# Substitutions in a minibinder against a bacterial dinitrogenase iron-molybdenum cofactor biosynthesis domain

The binder, a 74-residue miniprotein, covered an exposed β-strand edge and the adjoining loops of a bacterial dinitrogenase iron-molybdenum cofactor biosynthesis domain-containing protein. This surface offered free backbone groups, aliphatic side chains and charges of both signs. All structures and changes in binding described here were computed, and none was checked by experiment.

Target sequence: MKICLPTEGKNGLSEVVHNHFGSAKYFTIYDTSLKLIEIIKNDNEHHEHGSCNPVGSISKYNIDAIMTNGMGRRAVQKLNDDGIKVYLLDGNTVNEAIKNFETNKLTELTSENACGGHGCH

Starting binder sequence: LRFLFEKYPNVSKDDIKYFSSELKKRGITGFVFDEDDPNYKFFSRLIRERGYSDSQIYEVIRAAMAYEKELQNQ

Structure prediction before any mutation:
């Protein structure tokens, strides 16, 4: 199972998670079965702050879930339509967030409990 | 598991072992896929020298990382 976390840098398990998925400088992908770390730069050079289309930039890496502190309802629905689950981020580091996920402590976002498309930023 | 080579049929067994050894030698436990990263530059150059295309760089590195992890679990 591959989990994608927004991170501020490229230090792996000890790296600080970023609160907003779309504006992260990096995505840290953790493979729970192989216990492997893959780090991908959010390299949308055409988008100020690297956040305009963050969902599209991860689709090619075959991820099963993402973590975020918040996401709009339409973005969550699009991810769910692609078979990608969305969880509320809990933890300050990648390692903490992964542990909270593996112990079932994270809340899953759905189109019903996600922020409204026009009002959530 | 010993079926890793079947998952990566387009990457030779010798290349998987070679790049796995290079990852271990450098202590790389998480790979940064960033063209400005020194490790990415180094491995991408070596991978191209062995005849792989740019589109195969991710696959080669993932296969090598998975092989190294498999060896640690054995």
């Amino acid at each position: 199972m591959k989990i994608c976390l927004p991170t501020e840098g490229k230090n792996g398990l000890s790296e600080v998670v970023h609160n907003h998925f779309g504006s992260a400088k990096y995505f840290t992908i953790y493979d729970t079965s192989l216990k492997l770390i893959e780090i991908i730069k959010n390299d949308n050079e055409h988008h100020e702050h690297g956040s305009c289309n963050p969902v599209g930039s991860i689709s090619k890496y075959n991820i099963d879930a993402i973590m975020t502190n918040g996401m709009g309802r339409r973005a969550v629905q699009k991810l769910n339509d692609d078979g990608i689950k969305v969880y509320l981020l809990d933890g300050n580091t990648v390692n903490e967030a992964i542990k909270n996920f593996e112990t079932n402590k994270l809340t899953e976002l759905t189109s019903e409990n996600a922020c409204g498309g026009h009002g959530c930023h | 598991l010993r079926f890793l080579f079947e998952k990566y049929p387009n990457v030779s067994k010798d290349d998987i072992k070679y790049f796995s050894s290079e990852l271990k030698k450098r202590g790389i436990t998480g790979f940064v896929f960033d063209e400005d990263d020194p490790n990415y530059k180094f491995f991408s150059r070596l991978i191209r020298e062995r005849g792989y295309s740019d589109s195969q760089i991710y696959e080669v590195i993932r296969a090598a990382m998975a092989y190294e992890k498999e060896l640690q679990n054995q």

In the starting model, the binder loop around Phe31 and Phe33 paired with the target strand at Ile37 and Ile39, while binder helix 4 lay across target Lys2, Asp31, Leu36 and Glu38. Each variant was made from, and compared with, the best design so far, termed the baseline.

## Helix 4 and the strand-pairing loop

Y58R+A66V altered helix 4, where Tyr58 hydrogen-bonded to target Lys2 and Glu38 and rested against Tyr61, and Ala66 grazed Leu34 and Leu36. The pair was predicted to leave complex formation essentially unaffected, and the baseline was retained. Arg58 formed a salt bridge with target Glu38 but approached the like charge of Lys2, while Val66 contacted Leu36. These gains and costs may have cancelled.

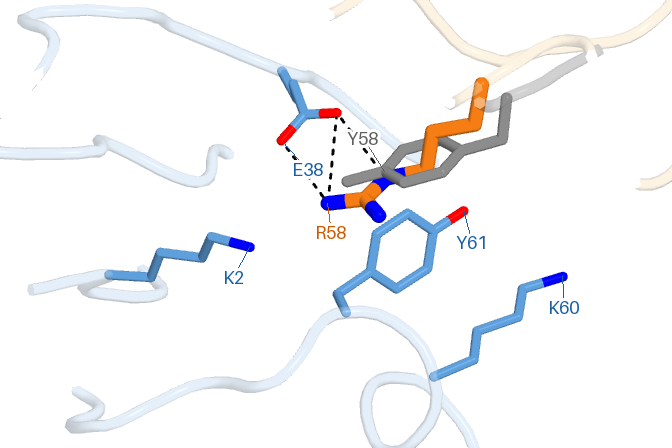
Y58R beside target Lys2, Glu38, Lys60 and Tyr61, with the old side chain in gray, the new one in orange and target residues in blue. Only one of the repeated predictions is pictured each time, with dashes for its possible hydrogen bonds; the discussion ignores those that don't recur across predictions.

F33V+R62G replaced Phe33, which lay against target Glu38 and shared a backbone hydrogen bond with Ile39, and Arg62, which formed salt bridges with target Asp31 and Glu38. Under these substitutions, predicted affinity moved downward. The variant could not be placed reliably on the target. Glycine cannot form salt bridges and tends to destabilize helices, although the smaller side chain at 33 may also have contributed.

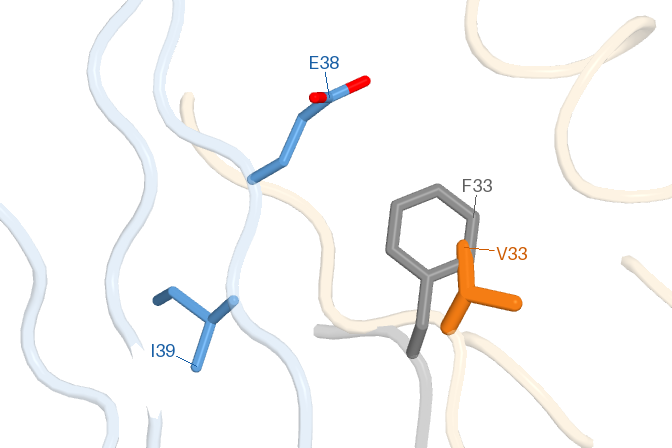
F33V, laid onto the baseline pose, with target Glu38 and Ile39.

D34M+A66I+K69M changed Asp34, which touched target Lys41; Ala66, near Leu34 and Leu36; and Lys69, which lay along target residues 34–36 and hydrogen-bonded to the Lys35 backbone. The computed outcome was a loss of binding, with no well-defined complex. The added hydrophobic surface apparently did not compensate for the polar groups removed.

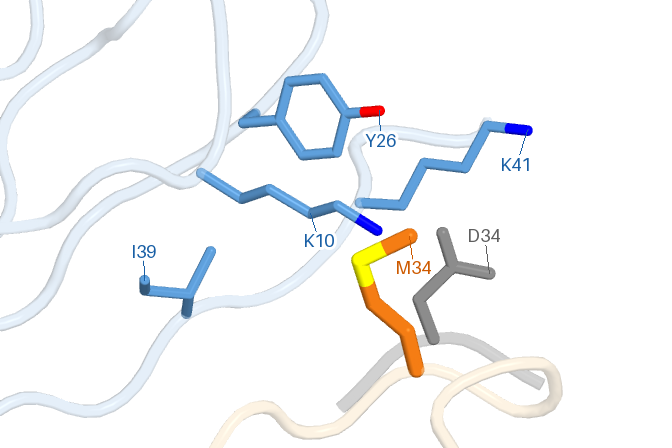
D34M with target Lys10, Tyr26, Ile39 and Lys41.

F33Y+R62W+K69L altered Phe33 at the target strand, Arg62 at the acidic pair Asp31 and Glu38, and Lys69 at the Lys35 backbone. This variant was expected to bind far less avidly than the baseline, and its position was uncertain. Tryptophan could not supply the charge of Arg62, nor leucine the side-chain hydrogen bond of Lys69.

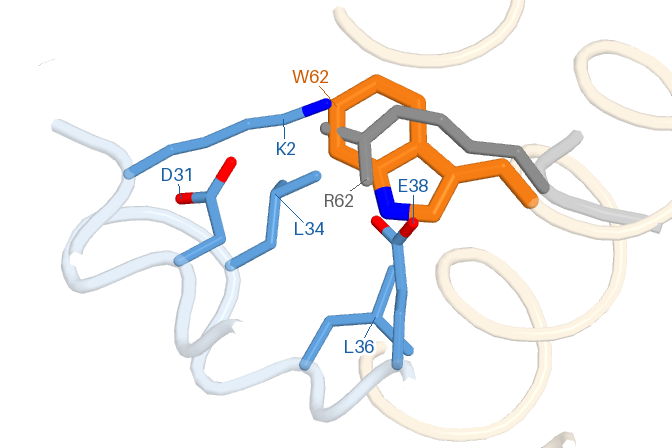
R62W among target Lys2, Asp31, Leu34, Leu36 and Glu38.

G30I+F33L was confined to the loop, where Gly30 made marginal contact with target Ile37 and Phe33 leaned on Glu38. Compared with the baseline, it produced looser predicted binding and no dependable binding mode. A branched residue at 30, or loss of the ring at 33, might have changed the loop shape needed for strand pairing.

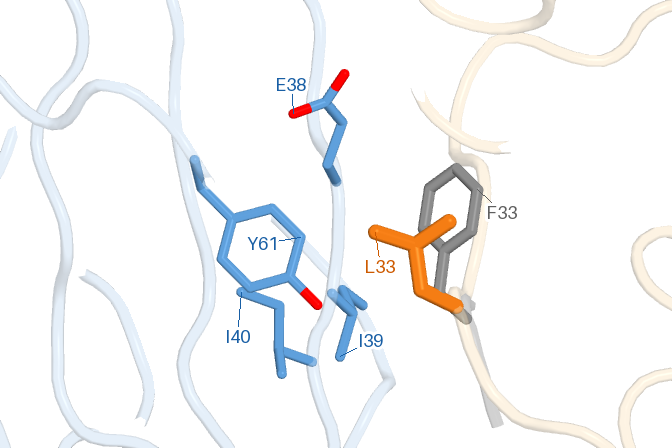
F33L with target Glu38, Ile39, Ile40 and Tyr61.

D37S+R62I+M65Q replaced Asp37, salt-bridged to target Lys10; Arg62, salt-bridged to Asp31 and Glu38; and Met65, which rested on Leu36. As a result, modelled affinity decreased, and the arrangement of the complex was unresolved. Removing charged partners from both the loop and the helix plausibly cost electrostatic complementarity.

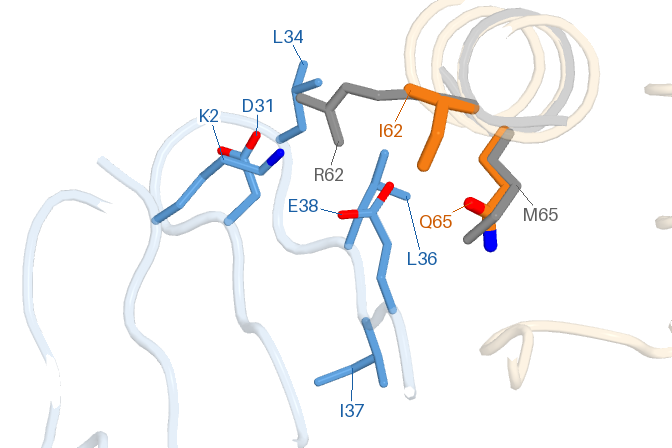
R62I and M65Q, laid onto the baseline pose, near target Asp31, Leu36 and Glu38.

## Phe31, its neighbors and the helical contacts

F31Y+D34N+K69R made conservative changes at Phe31, whose backbone bonded to target Ile37 and Ile39; Asp34, beside Lys41; and Lys69, bonded to the Lys35 backbone. The combination was predicted to disfavor complex formation strongly. No credible complex emerged, and the original contacts did not explain so large an effect.

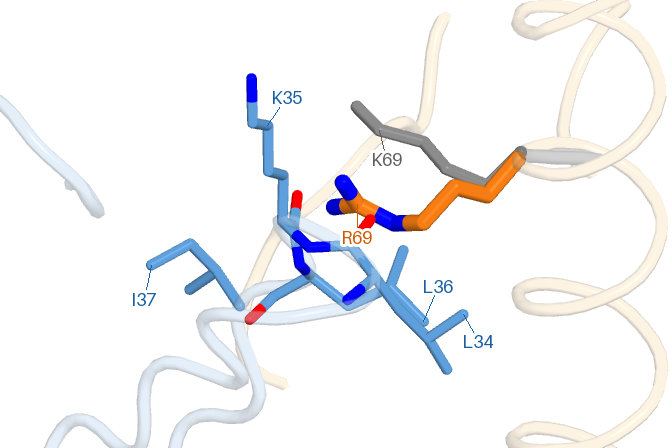
K69R, laid onto the baseline pose, with target Leu34, Lys35, Leu36 and Ile37.

Y58E+R62Y changed the helix residues facing target Glu38: Tyr58, which also bonded to Lys2, and Arg62, which also paired with Asp31. Under this pair, computed affinity moved sharply downward, and the binder had no settled position. Adding a carboxylate while removing a positive charge probably suited this acidic patch poorly.

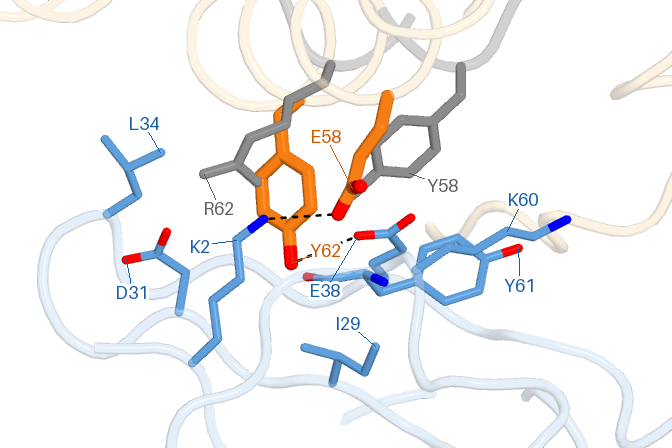
Y58E and R62Y near target Lys2, Asp31, Glu38 and Tyr61.

F31W+M65L+K69A altered Phe31 at the strand edge, together with Met65 and Lys69, which both contacted target Leu36. The predicted outcome was a large loss of binding, without a trustworthy model of the complex. Shorter helix side chains may have left Leu36 less covered, and the bulkier tryptophan may have distorted the loop.

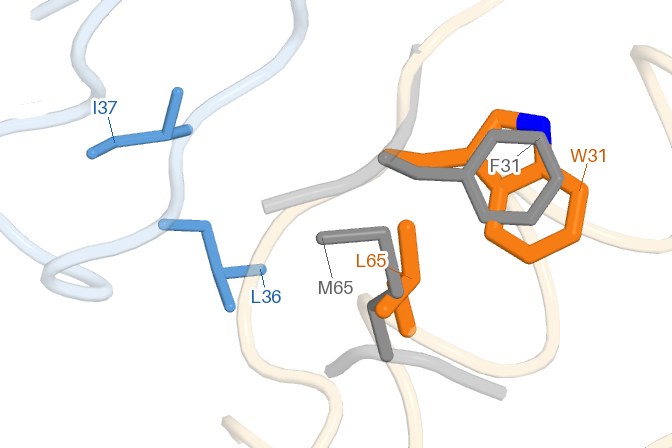
F31W and M65L with target Leu36 and Ile37.

F31L+R62K replaced Phe31, paired with target Ile37 and Ile39, and Arg62, paired with Asp31 and Glu38. The variant was likely to bind much less avidly than the baseline and could not be positioned with confidence. Retaining positive charge at 62 was thus insufficient in this combination. Either the broad guanidinium group or the phenyl ring at 31 could have mattered.

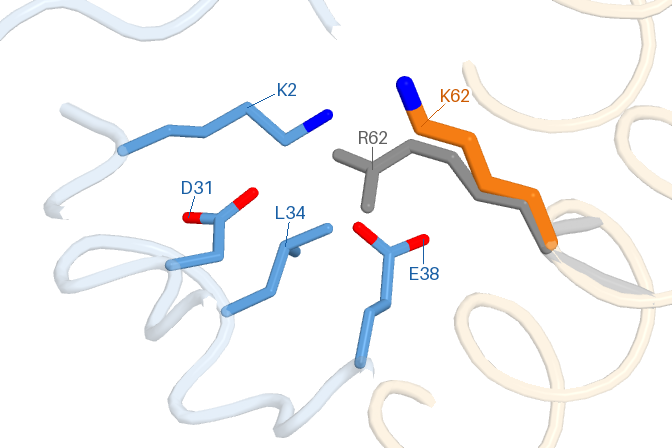
R62K, laid onto the baseline pose, with target Lys2, Asp31, Leu34 and Glu38.

F31M+V32L+Y58L changed the strand-pairing Phe31; Val32, which touched target Lys10 and Ile39; and Tyr58, bonded to Lys2 and Glu38. Relative to the baseline, it produced much looser modelled binding and an ill-defined complex. Leucine lacks both the hydroxyl of tyrosine and the β-branching that inclines valine toward an extended backbone, and either loss might have counted.

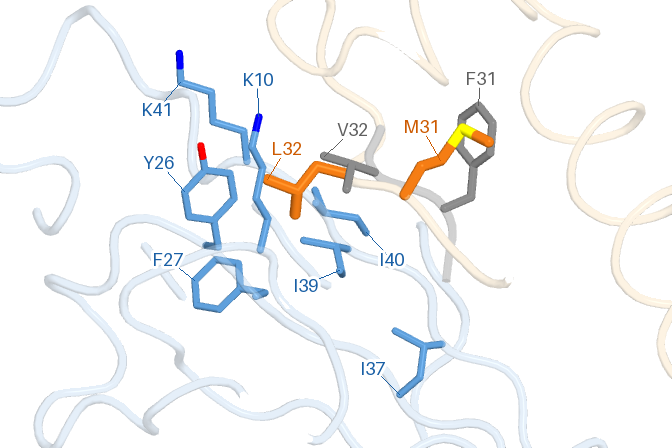
F31M and V32L, laid onto the baseline pose, near target Lys10, Ile37 and Ile39.

V32Y+D34N+Y58L replaced Val32 at target Lys10 and Ile39, Asp34 at Lys41, and Tyr58 at Lys2 and Glu38. Predicted affinity decreased steeply, again with no reliable placement. Tyrosine may have been too bulky at 32, but Y58L and D34N had each appeared in another unfavorable variant, so the cause remained open.

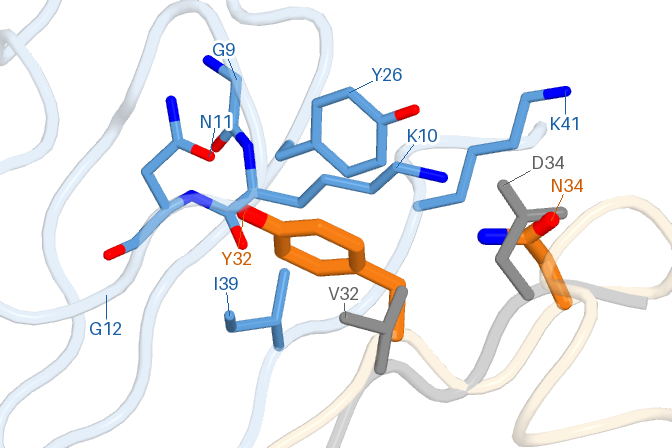
V32Y and D34N, laid onto the baseline pose, near target Lys10, Tyr26, Ile39 and Lys41.

G30P+V32I altered Gly30, at the margin of target Ile37, and Val32, against Lys10 and Ile39. The pair was predicted to favor complex formation and became the baseline. Pro30 lay against target Ile37 and Ile39, and Ile32 kept the contacts of valine. Binder Phe33 gained a backbone bond to target Lys41, and Met65 reached Glu38. Conversely, the Phe31 bond to target Ile37 and the Asp37 salt bridge to Lys10 were lost, and binder Glu35 approached the like-charged target Asp43. Proline may have stiffened the loop while isoleucine preserved β-branching, but their effects were not separated.

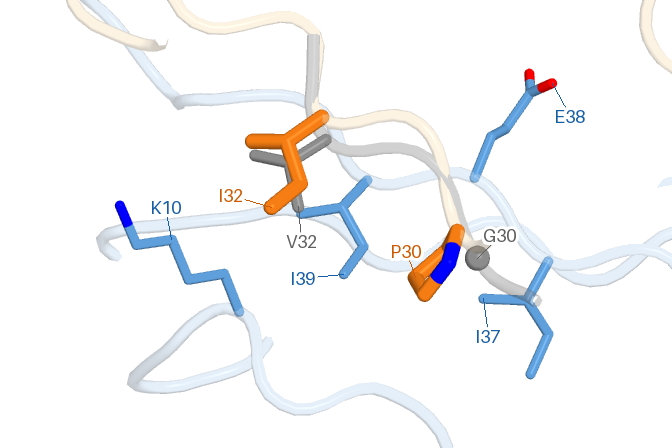
G30P and V32I with target Lys10, Ile37, Glu38 and Ile39.

## The target turn at Ser33–Leu36 and the binder periphery

T29E+M65R+K69Y changed Thr29, which had no persistent target contact; Met65, against target Leu36 and Glu38; and Lys69, against Leu34 and Lys35. Under these substitutions, predicted affinity moved upward, and all three were carried forward. Glu29 contacted target Lys35, and Tyr69 covered Ser33 and Leu34. Arg65 hydrogen-bonded to the target backbone at Leu34 and Lys35 while lying against Leu34 and Leu36. The binder also shifted along the strand: Phe31 exchanged its backbone bond to target Ile39 for one to Lys35, Pro30 left Ile39 for Leu13 and Lys35, and Ile32 left Lys10. Arginine's combination of a long aliphatic stem and hydrogen-bond donors probably suited this turn, although the gain belonged to the set.

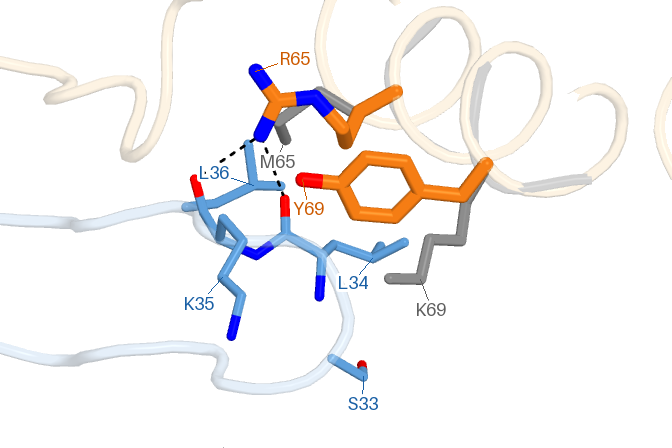
M65R and K69Y with target Ser33, Leu34, Lys35 and Leu36, the previous binder laid onto the new pose.

F31Y+R65K replaced Phe31, now paired with target Lys35 and Ile37, and Arg65, bonded to the backbone of Leu34 and Lys35. The computed outcome was a large loss of binding, and no convincing complex was obtained. Lysine may have bridged the backbone carbonyls less well than arginine, although F31Y had also featured in an earlier large loss.

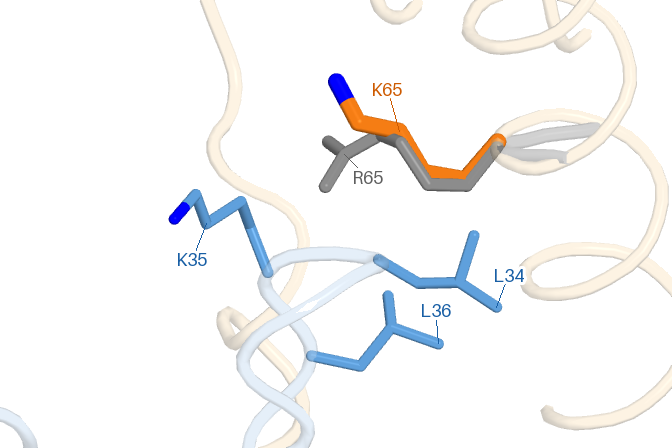
R65K, laid onto the baseline pose, with target Leu34, Lys35 and Leu36.

R45K+E70L+Q72E altered Arg45 in helix 3 and Glu70 and Gln72 in helix 4, none of which consistently touched the target. The variant was expected to bind far less avidly than the baseline. The new side chains also stayed clear, but the binder moved: Pro30 and Phe31 returned to target Ile39 and Ile32 to Lys10, while Glu29 lost Lys35 and Pro30 lost Leu13 and Lys35. An indirect effect through the binder's fold or charge was possible.

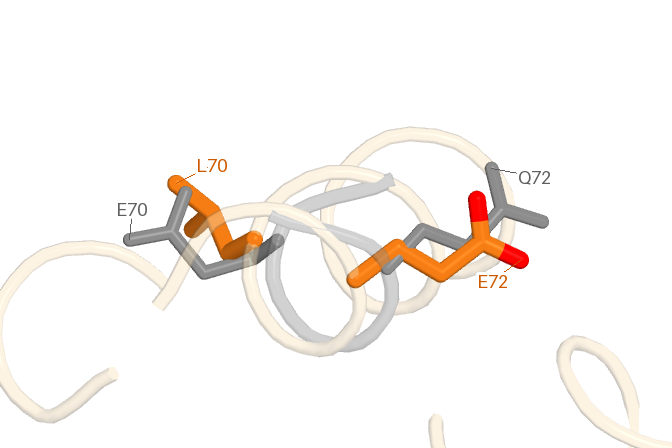
E70L and Q72E, the previous binder laid onto the new pose, with no target residue close enough to draw.

F31I+R62E changed Phe31, bonded to target Lys35 and Ile37, and Arg62, which now paired with Asp31 and lay against Leu34 and Leu36. Compared with the baseline, it produced looser predicted binding. Ile31 kept the backbone bonds and added contact with target Leu36, and Ile32 reached Ile39. Glu62 kept the leucine contacts but lost the salt bridge, making charge reversal near target Asp31 the more evident explanation.

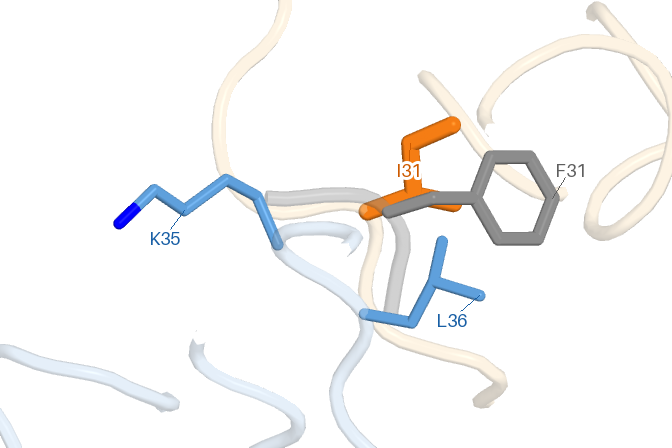
F31I with target Lys35 and Leu36.

I32V+R65M restored the starting residues in place of Ile32, against target Ile37, and Arg65, bonded to the backbone of the turn. Modelled affinity decreased sharply. Val32 still touched target Ile37 and Met65 lay along residues 34–36, but the hydrogen bonds from position 65 disappeared. Binder Asp34 also lost its salt bridge to target Lys10, whereas Tyr58 gained a bond to Glu38. Nonpolar contact apparently could not replace the lost polar interactions, though the smaller valine may have contributed.

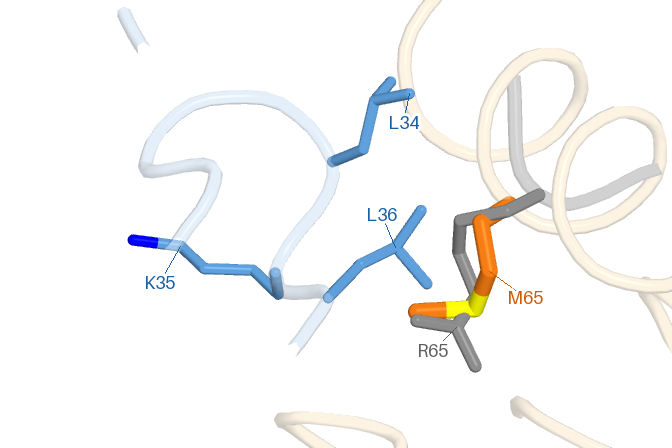
R65M with target Leu34, Lys35 and Leu36.

L1Q+E22Q changed the N-terminal Leu1 and Glu22 in helix 2, neither of which had a lasting target contact. The pair was predicted to favor complex formation and became the baseline. Both glutamines remained off the interface, and binder Asp36 gained contact with target Lys10. The contacts offered little explanation for the improvement.

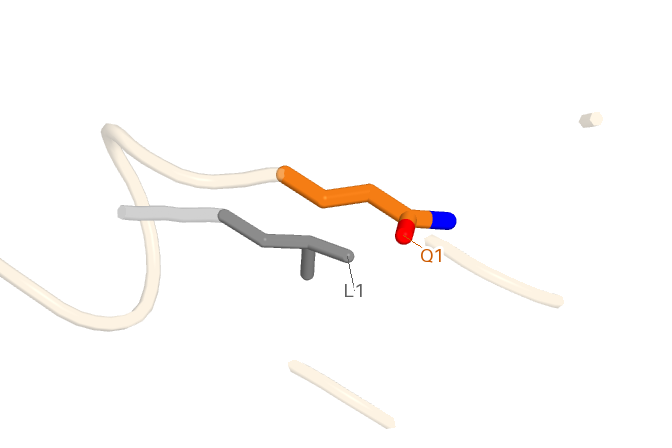
L1Q, with no target residue close enough to draw.

## The resulting interface

The best design carried L1Q+E22Q+T29E+G30P+V32I+M65R+K69Y. It was predicted to bind far better than the starting design, and its interface was modelled with confidence.

Final binder sequence: QRFLFEKYPNVSKDDIKYFSSQLKKRGIEPFIFDEDDPNYKFFSRLIRERGYSDSQIYEVIRAARAYEYELQNQ

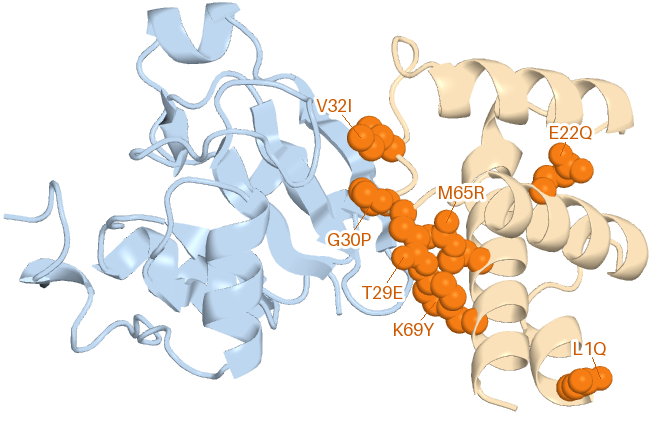
The whole final complex, with the target in pale blue, the binder in pale orange and side chains that differ from the start as orange spheres.

The predictions favored a loop that paired with the target's strand edge, using the backbone of binder Phe31 and Phe33 to meet Lys35 and Ile37. Around this pairing, they favored a rigid Pro30 against target Leu13, Lys35 and Ile37, and a β-branched Ile32 over Ile37 and Ile39. Acidic binder residues flanked the loop, with Glu29 beside target Lys35 and both Asp34 and Asp36 salt-bridged to Lys10.

On helix 4, the models favored long side chains offering both nonpolar surface and polar tips. Binder Arg62 paired with target Asp31, Arg65 bonded to the Leu34 and Lys35 backbone, and both covered Leu34 and Leu36. Tyr69 lay over target residues 33–35, and Tyr58 bonded to Lys2 beside Glu38, a site where arginine was also tolerated in the starting design.

Every variant that replaced binder Phe31, Phe33, Asp34 or Arg62 was predicted to bind less well, although each carried other substitutions too. The predictions therefore favored keeping these residues, avoiding negative charge opposite target Asp31 and Glu38, and not trading Arg65 for lysine or methionine. They also argued against treating positions outside the interface as neutral, since changes there moved computed binding in both directions.